# Reading a minibinder's interface with a GNAT family acetyltransferase

The target is a GNAT family acetyltransferase, and the chain shown may be one domain of it. Its binding site combines helices rich in charged side chains with nearby loops and a cluster of hydrophobic residues.

Target sequence: MIRKVSIKDAKYLRDITAEELGYDVTLEFMERQIKKLVVDEEKHFIIVYEKEEIGIPIGYVHAELYESIYSEPMFNVLGLAVTKHCQTSGVGRALMEALEEEAKRRNLIGIRLNSSEKRMNAHQFYEHIGYISDKKQKRFLKVF

Starting binder, a helical minibinder of 63 residues: SAELRRIMARMRATRVPTYEQAAEWRSGLQRLLAEGDPDGDVIRELIERTEKDMERARAAANQ

Computed backbone of the complex, before any changes:
């Protein structure tokens, strides 16, 4: 079933994120970030899927409120991940449907995201559930 | 199953398990999988998590 993230989910989300998205952080870092971000419910929306109410998450989606001086607000998906053993169970679709329901409840105009060109299965997934790929972008980075 | 729910409750309540705790949970989960528990996909995921917990506990003991 789908519910809001809890700090106790951090140890499972750490492993899911490392394996499925490639971001390997410490448990303490994940706990700190979840604790920090959930206090700002307007800015961050983080939900988890737990199969049959067993209490341990097998997937999650994290979106942020996305707005600019020239656009209406929408969600920007920062991460969507489902454990490998559970990827054929419709978990990703259920998480995205819950995100879309929240976007509609907030009167947001839509949901947008970027996906790496290397993530071919993710591209097929998003297209299957009604998303349109309309642009390619270069990422520029400067670290201080 | 009730046994699966009991194992998961202990796992969820324990932020950083010891090697022995994770090994005990792994053994119980492996037994449930072998008995044909209907939640096999979840059980396989939890086994993998217990194995990572065992590895982390062993690495911490070697620090």
């Amino acid at each position: 079933m789908i519910r809001k993230v809890s700090i106790k989910d951090a140890k499972y989300l750490r492993d899911i994120t490392a394996e499925e998205l490639g971001y390997d952080v410490t448990l303490e870092f994940m706990e700190r970030q979840i604790k920090k971000l959930v206090v700002d419910e307007e800015k961050h929306f983080i939900i988890v899927y737990e199969k049959e109410e067993i209490g341990i998450p097998i997937g999650y989606v994290h979106a942020e409120l996305y707005e600019s001086i020239y656009s209406e607000p929408m969600f920007n998906v920062l991460g969507l991940a489902v454990t490998k053993h559970c990827q054929t169970s419709g978990v990703g679709r259920a998480l995205m449907e819950a995100l879309e329901e929240e976007a509609k409840r907030r009167n947001l105009i839509g949901i947008r995201l970027n996906s790496s060109e290397k993530r071919m299965n993710a591209h097929q997934f998003y297209e299957h559930i009604g998303y349109i790929s309309d642009k390619k972008q270069k990422r520029f980075l400067k670290v201080f | 199953s009730a046994e699966l729910r009991r194992i998961m409750a202990r796992m969820r309540a324990t932020r950083v398990p010891t090697y022995e705790q994770a090994a005990e949970w792994r053994s119980g989960l492996q037994r449930l999988l072998a008995e044909g528990d209907p939640d096999g996909d979840v059980i396989r995921e939890l086994i993998e998590r217990t194995e990572k917990d065992m590895e982390r506990a062993r690495a911490a003991a070697n620090q």

All structures and outcomes here come from computational prediction, not from experiment. Each candidate carries one binder mutation and is compared with the reference, the best design up to that point.

## Helix 3 against the target's first helix and His85 loop

The first candidate carries Arg49→His in helix 3, where the arginine rests on target Tyr12 and Asp15 and forms salt bridges with Asp15 and Glu19. Introduced into this binder, the mutation is a predicted improvement for binding. His49 keeps the packing and replaces the bridges with a hydrogen bond to target Asp15, while binder Asp41 gains contact with target His85. A compact polar ring may fit here better than a long, flexible cation. This candidate becomes the reference.

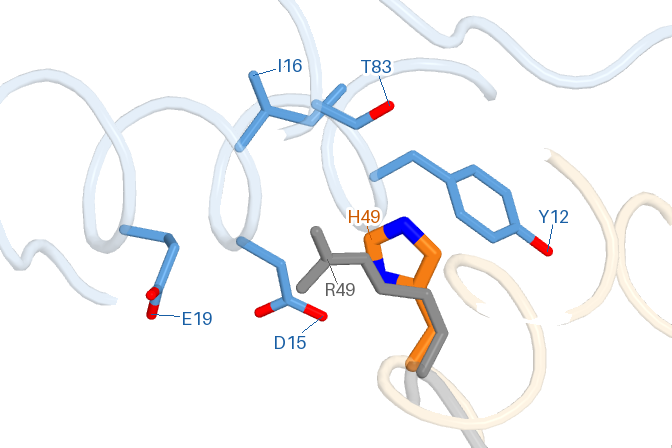
Arg49→His near target Tyr12, Asp15 and Glu19, with the old side chain gray, the new one orange and target residues blue. Each close-up shows one of several predicted models, with close polar atoms joined by dashes; a bond that most other predictions lack is treated as absent in the text.

Asp41→His changes a helix 3 residue that lies against target His85 and Cys86. Predicted binding after this mutation: greatly reduced. The candidate has no reliable placement on the target, so its contacts cannot be read. The aspartate's small size or negative charge may matter, and it stays.

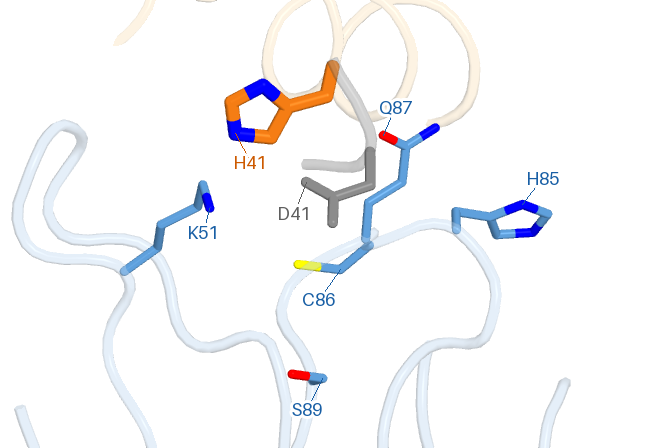
Asp41→His, with target Lys51, His85 and Cys86.

Asp41→Tyr puts a larger ring at the same spot beside target His85 and Cys86. Carrying it, the binder is expected to bind far more weakly than the reference. Again no dependable complex emerges. Both rings add bulk and remove charge, so the two possible causes cannot be separated.

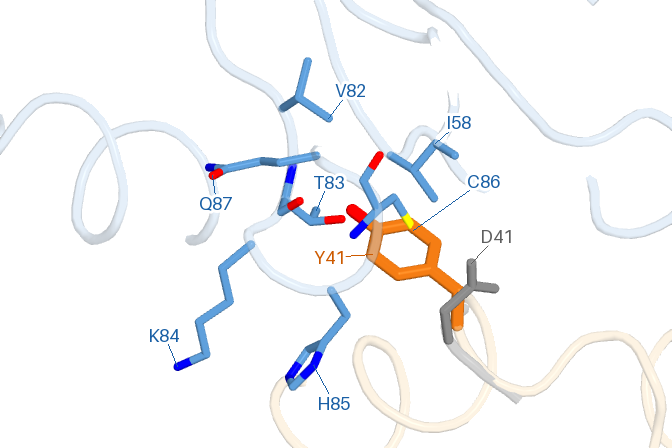
Asp41→Tyr overlaid on the reference's pose, with target Thr83, His85 and Cys86.

## Helix 1 along the target's Glu53 loop

Arg5→Ala shortens a helix 1 side chain that only grazes target Glu53. In this binder, it is a neutral change for predicted binding. Ala5 makes no lasting contact, and binder Glu48 stops packing against target His85. The arginine probably contributes little here, and the reference stands.

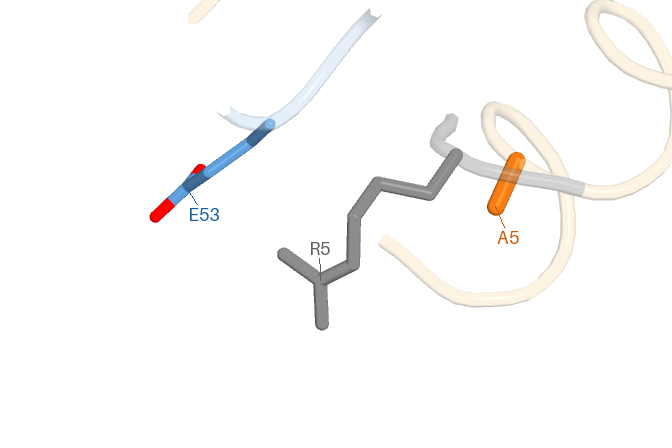
Arg5→Ala, with target Glu53.

Arg12→Tyr, further along helix 1, replaces a residue in light contact with target Lys11, Tyr12, Gly55 and Ile56. Modelled binding after the swap: much weaker. The binder's position becomes uncertain, leaving no contacts to interpret. In the starting complex, this arginine pairs with target Asp9 and hydrogen-bonds to the Gly55 backbone, so it may offer polar interactions that tyrosine cannot reproduce.

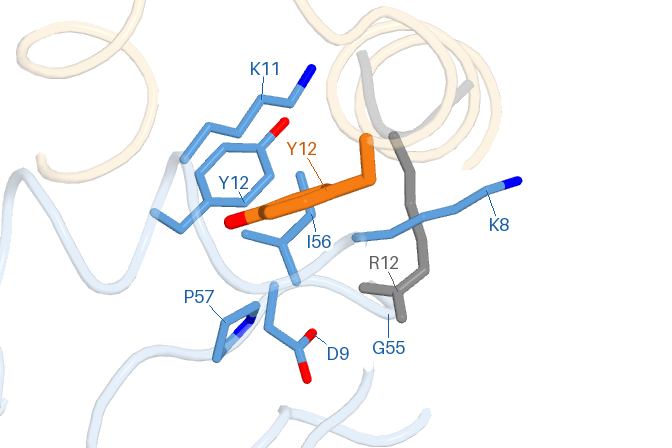
Arg12→Tyr overlaid on the reference's pose, with target Asp9, Tyr12, Gly55 and Ile56.

## The middle of helix 3 and the loop after helix 1

Glu45→Tyr alters a helix 3 residue lying against target Thr83 and His85. With it, the binder is predicted to bind better than the reference. Tyr45 keeps both contacts, reaches target Ile16 and Ile58, and hydrogen-bonds to the backbone of target Pro57. Binder Asp41 also gains a salt bridge to target Lys51 and a hydrogen bond to target Ser89. The ring likely fills a hydrophobic pocket that suits a carboxylate poorly. Tyr45 is carried forward.

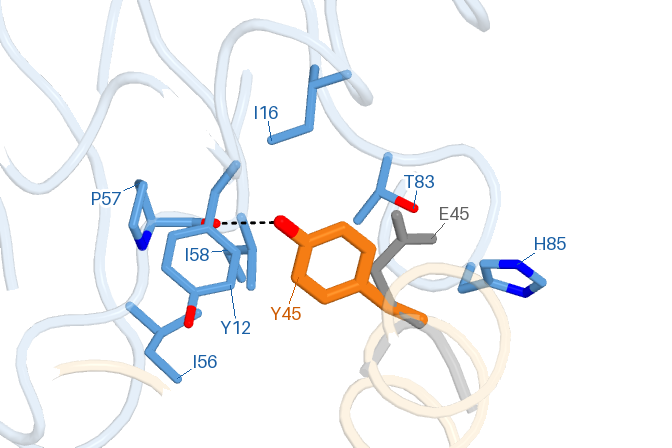
Glu45→Tyr, with target Ile16, Pro57, Ile58, Thr83 and His85.

Arg15→Lys sits in the loop after helix 1, where the arginine leans on target Leu27 and bridges to both Glu28 and Glu31. Introduced here, lysine is a setback for predicted binding. It keeps target Leu27 and Glu31 but loses Glu28, and binder Arg12 loses its bridge to target Asp9. Arginine's broad guanidinium group probably spans two carboxylates more easily than a single amine can.

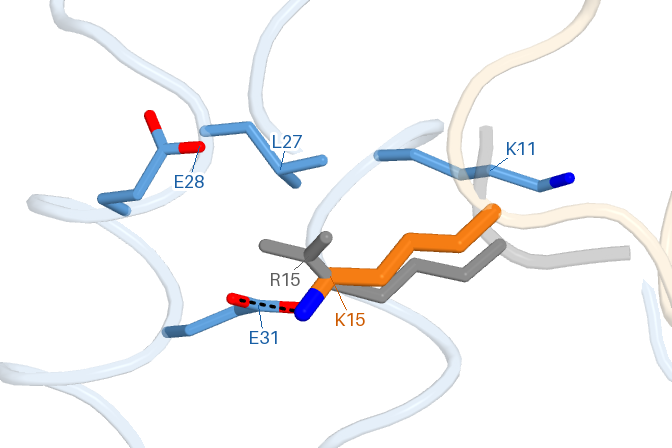
Arg15→Lys, with target Leu27, Glu28 and Glu31.

Glu48→Leu removes a helix 3 carboxylate that hydrogen-bonds to target His85 but sits near the like charge of target Glu19. Computed binding after this mutation: sharply reduced. Leu48 touches His85 without the hydrogen bond. Binder Arg44 also loses contact with that histidine, as does Tyr45 with target Ile16. The polar link seems to be worth more than relief from the repulsion.

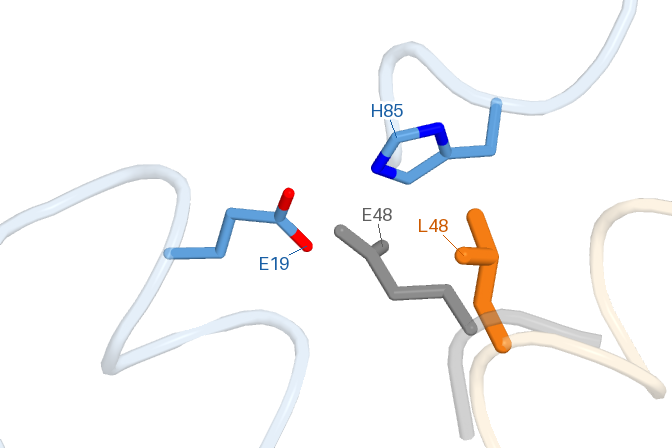
Glu48→Leu, with target Glu19 and His85.

Tyr45→Phe removes the hydroxyl that bonds to the target's Pro57 backbone, from a ring seated among target Ile16, Ile58, Thr83 and His85. Carrying phenylalanine, the binder improves on the reference in predicted binding. The ring keeps those packing partners and adds target Tyr12. The hydrogen bond appears dispensable, and the ring may settle better without it. This candidate is the new reference.

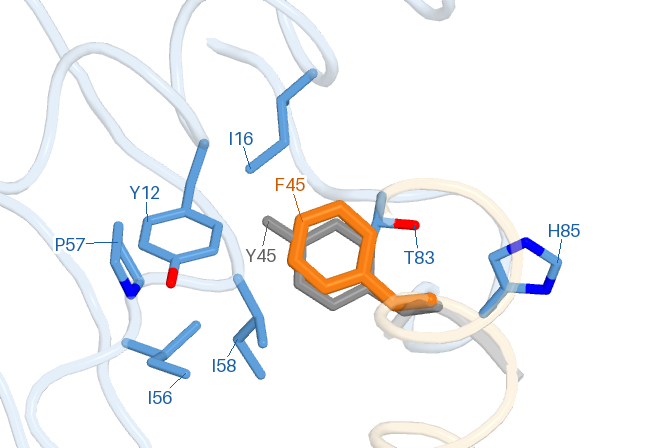
Tyr45→Phe, with target Tyr12, Ile16, Pro57 and Ile58.

Arg15→Ile puts a branched hydrophobic residue where the arginine meets target Leu27, Glu28 and Glu31. In this binder, the mutation is a large setback for modelled binding. Ile15 merely brushes target Lys11, Leu27 and Glu31, and binder Phe45 loses contact with target Ile58. Isoleucine cannot form salt bridges and is probably too short to compensate by packing.

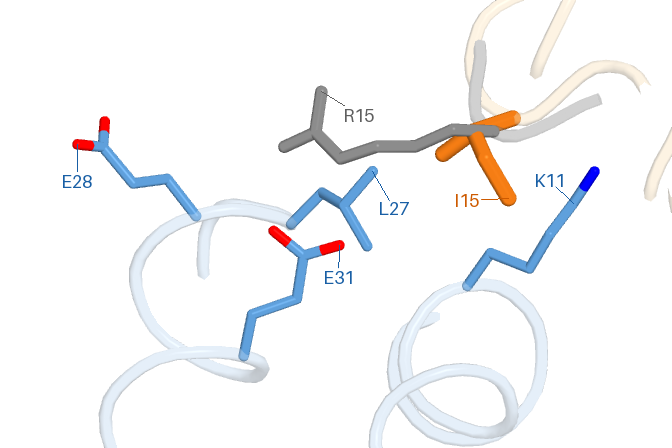
Arg15→Ile, with target Lys11, Leu27, Glu28 and Glu31.

## The rim around target Lys51 to Ile54

Arg5→Val returns to the helix 1 arginine, which in this reference just skims target Ile54. Expected binding after the change: about the same. Like alanine, valine finds no stable partner, which suggests that this position is peripheral. The reference keeps Arg5.

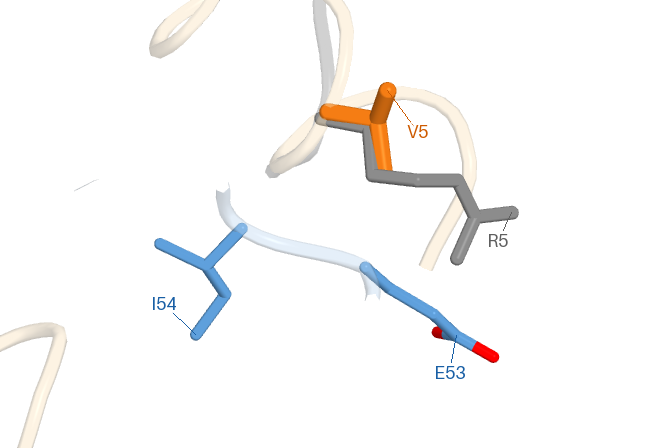
Arg5→Val, with target Glu53 and Ile54.

Asp39→Tyr, in the loop before helix 3, replaces a salt-bridge partner of target Lys51. With tyrosine, the binder is roughly level with the reference in predicted binding. Tyr39 lies against the same lysine, so packing may make up for the lost ion pair. The mutation is not carried forward.

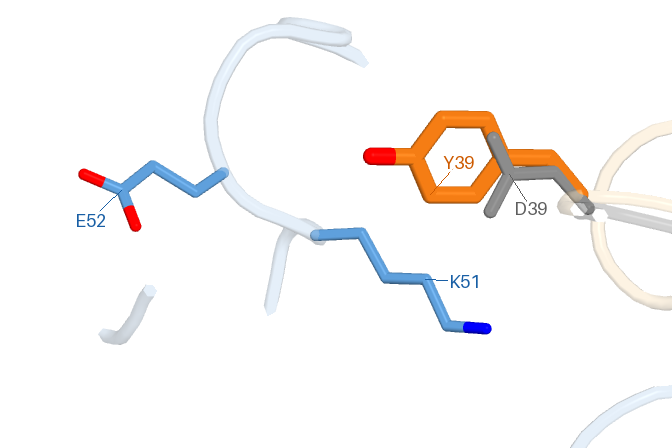
Asp39→Tyr, with target Lys51 and Glu52.

## Along the binding face of helix 3

Phe45→Gln exchanges the ring contacting target Tyr12, Ile16, Ile58, Thr83 and His85 for a polar amide. Introduced here, it is a major setback for predicted binding. Gln45 hydrogen-bonds to the target's Pro57 backbone but loses Tyr12 and Ile16, and binder Lys52 loses its bridge to target Glu19. Both tyrosine and glutamine make that backbone bond and rank below phenylalanine, so aromatic packing is the likelier source of the benefit.

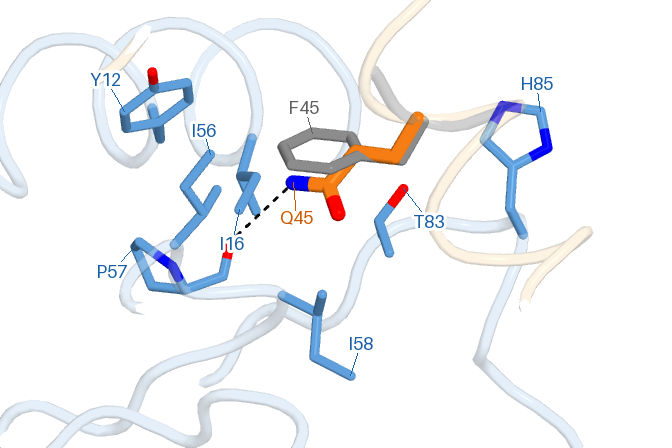
Phe45→Gln, with target Tyr12, Ile16, Pro57 and Ile58.

Val42→Ser places a small polar residue where valine rests against target Lys51. Computed binding after this mutation: essentially unchanged. Ser42 makes only glancing contacts with target Lys51, Ile54, Ile58 and Cys86. Binder Asp39 loses its salt bridge while binder Leu4 gains contact with target Ile54, and such shifts may cancel. Val42 stays.

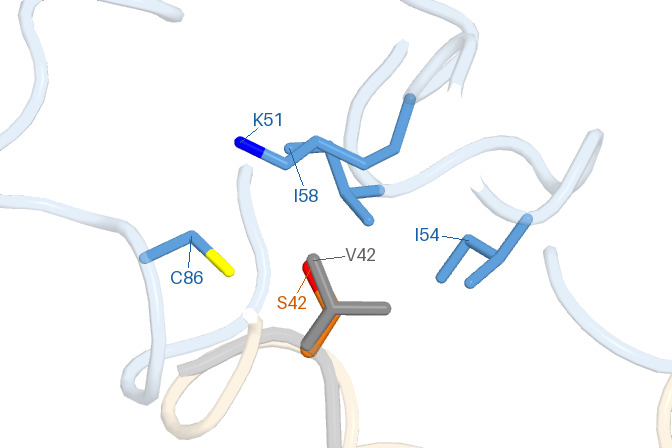
Val42→Ser, with target Lys51, Ile54, Ile58 and Cys86.

Arg56→Asp reverses a charge that pairs with target Asp15 while lying against the similarly positive target Arg14. Carrying aspartate, the binder is predicted to be severely impaired relative to the reference. Asp56 forms a salt bridge with target Arg14, but the packing and the Asp15 bridge are gone. A short acid may sit poorly near that target aspartate, so one salt bridge need not substitute for another.

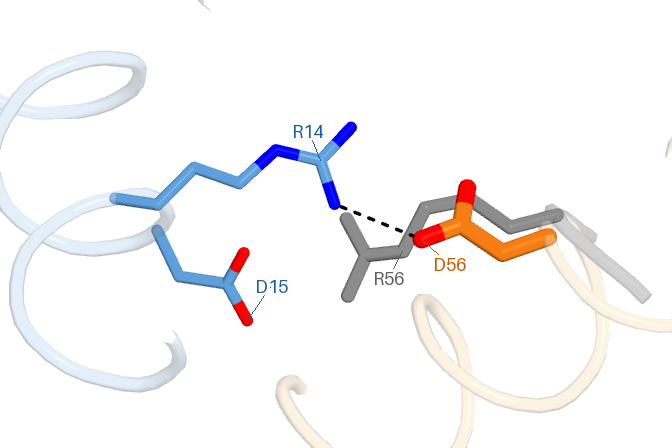
Arg56→Asp, with target Arg14 and Asp15.

## Helix 1 and its adjoining loop

Met11→Glu changes a helix 1 residue whose one contact is a backbone hydrogen bond to target Lys11. In this binder, glutamate is an improvement for predicted binding. It keeps that bond, adds a salt bridge to the lysine, and both hydrogen-bonds to and packs against target Tyr12. Elsewhere, binder Arg5 pairs with target Glu53, while a few packing contacts shift. The gain likely comes from giving an idle side chain complementary partners. Glu11 joins the reference.

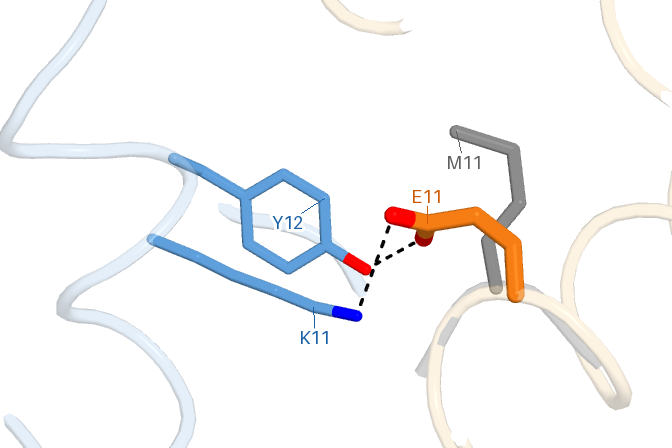
Met11→Glu, with target Lys11 and Tyr12.

Arg15→Glu reverses the charge of the loop residue that touches target Leu27 and bridges to Glu28 and Glu31. Predicted binding after the reversal: reduced. Glu15 retains the Leu27 contact but loses both bridges and sits near the like charge of target Glu31. The drop is smaller than with isoleucine, perhaps because some packing survives, although the two are judged against different references.

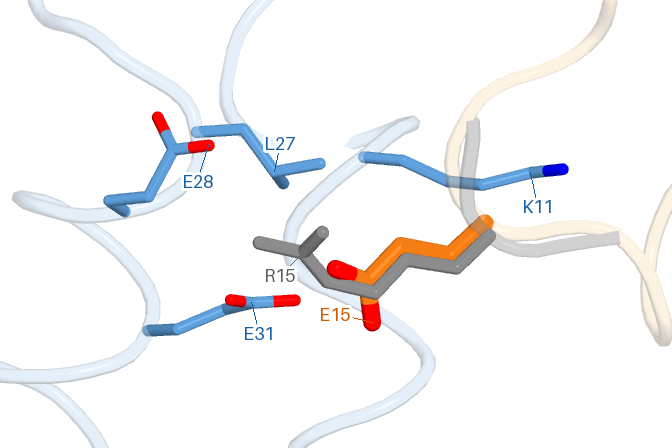
Arg15→Glu, with target Leu27, Glu28 and Glu31.

Met8→Ser shortens a helix 1 residue that lies on target Ile54. With serine, the binder is expected to bind about as well as the reference. Ser8 hydrogen-bonds to the backbone of target Ile54 and touches Ile56, plausibly an even trade for the methionine's packing. Met8 is retained.

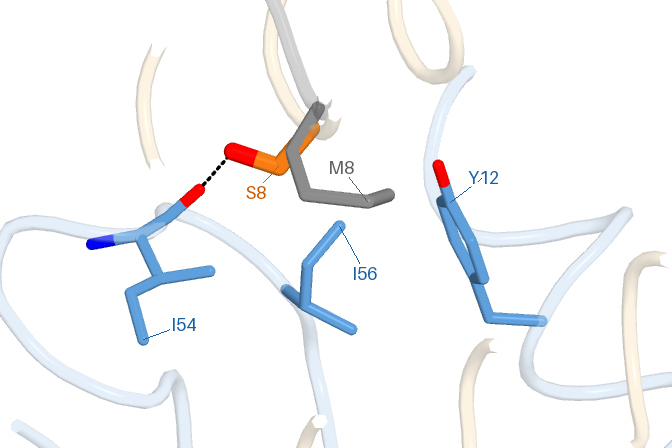
Met8→Ser, with target Tyr12, Ile54 and Ile56.

## The interface as a whole

The best design in the series carries Met11→Glu + Glu45→Phe + Arg49→His. It is predicted to bind far better than the starting binder, and its interface is modelled with confidence.

Final sequence: SAELRRIMARERATRVPTYEQAAEWRSGLQRLLAEGDPDGDVIRFLIEHTEKDMERARAAANQ

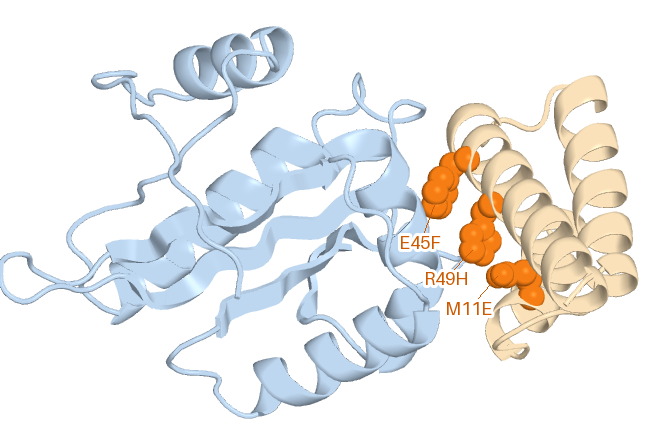
The whole final complex, with the target pale blue, the binder pale orange and side chains that differ from the start as orange spheres.

The predictions favor an aromatic anchor surrounded by well-matched polar residues. Binder position 45 does best with phenylalanine, seated among target Ile16, Ile56, Thr83 and His85. Histidine is preferred to arginine at binder position 49, facing target Tyr12 and Asp15, and glutamate to methionine at position 11, facing target Lys11 and Tyr12.

Around these, the predictions favor keeping binder Arg15 for target Glu28 and Glu31, Arg56 for target Asp15, Arg12 along the target's Gly55 loop, and the acids Asp41 and Glu48 beside target His85. Binder positions 5, 8, 39 and 42 tolerate the replacements tried. The changes to avoid in the binder are rings at 12 or 41, a flexible polar side chain at 45, leucine at 48, an acid at 56, and replacement of Arg15, even by lysine.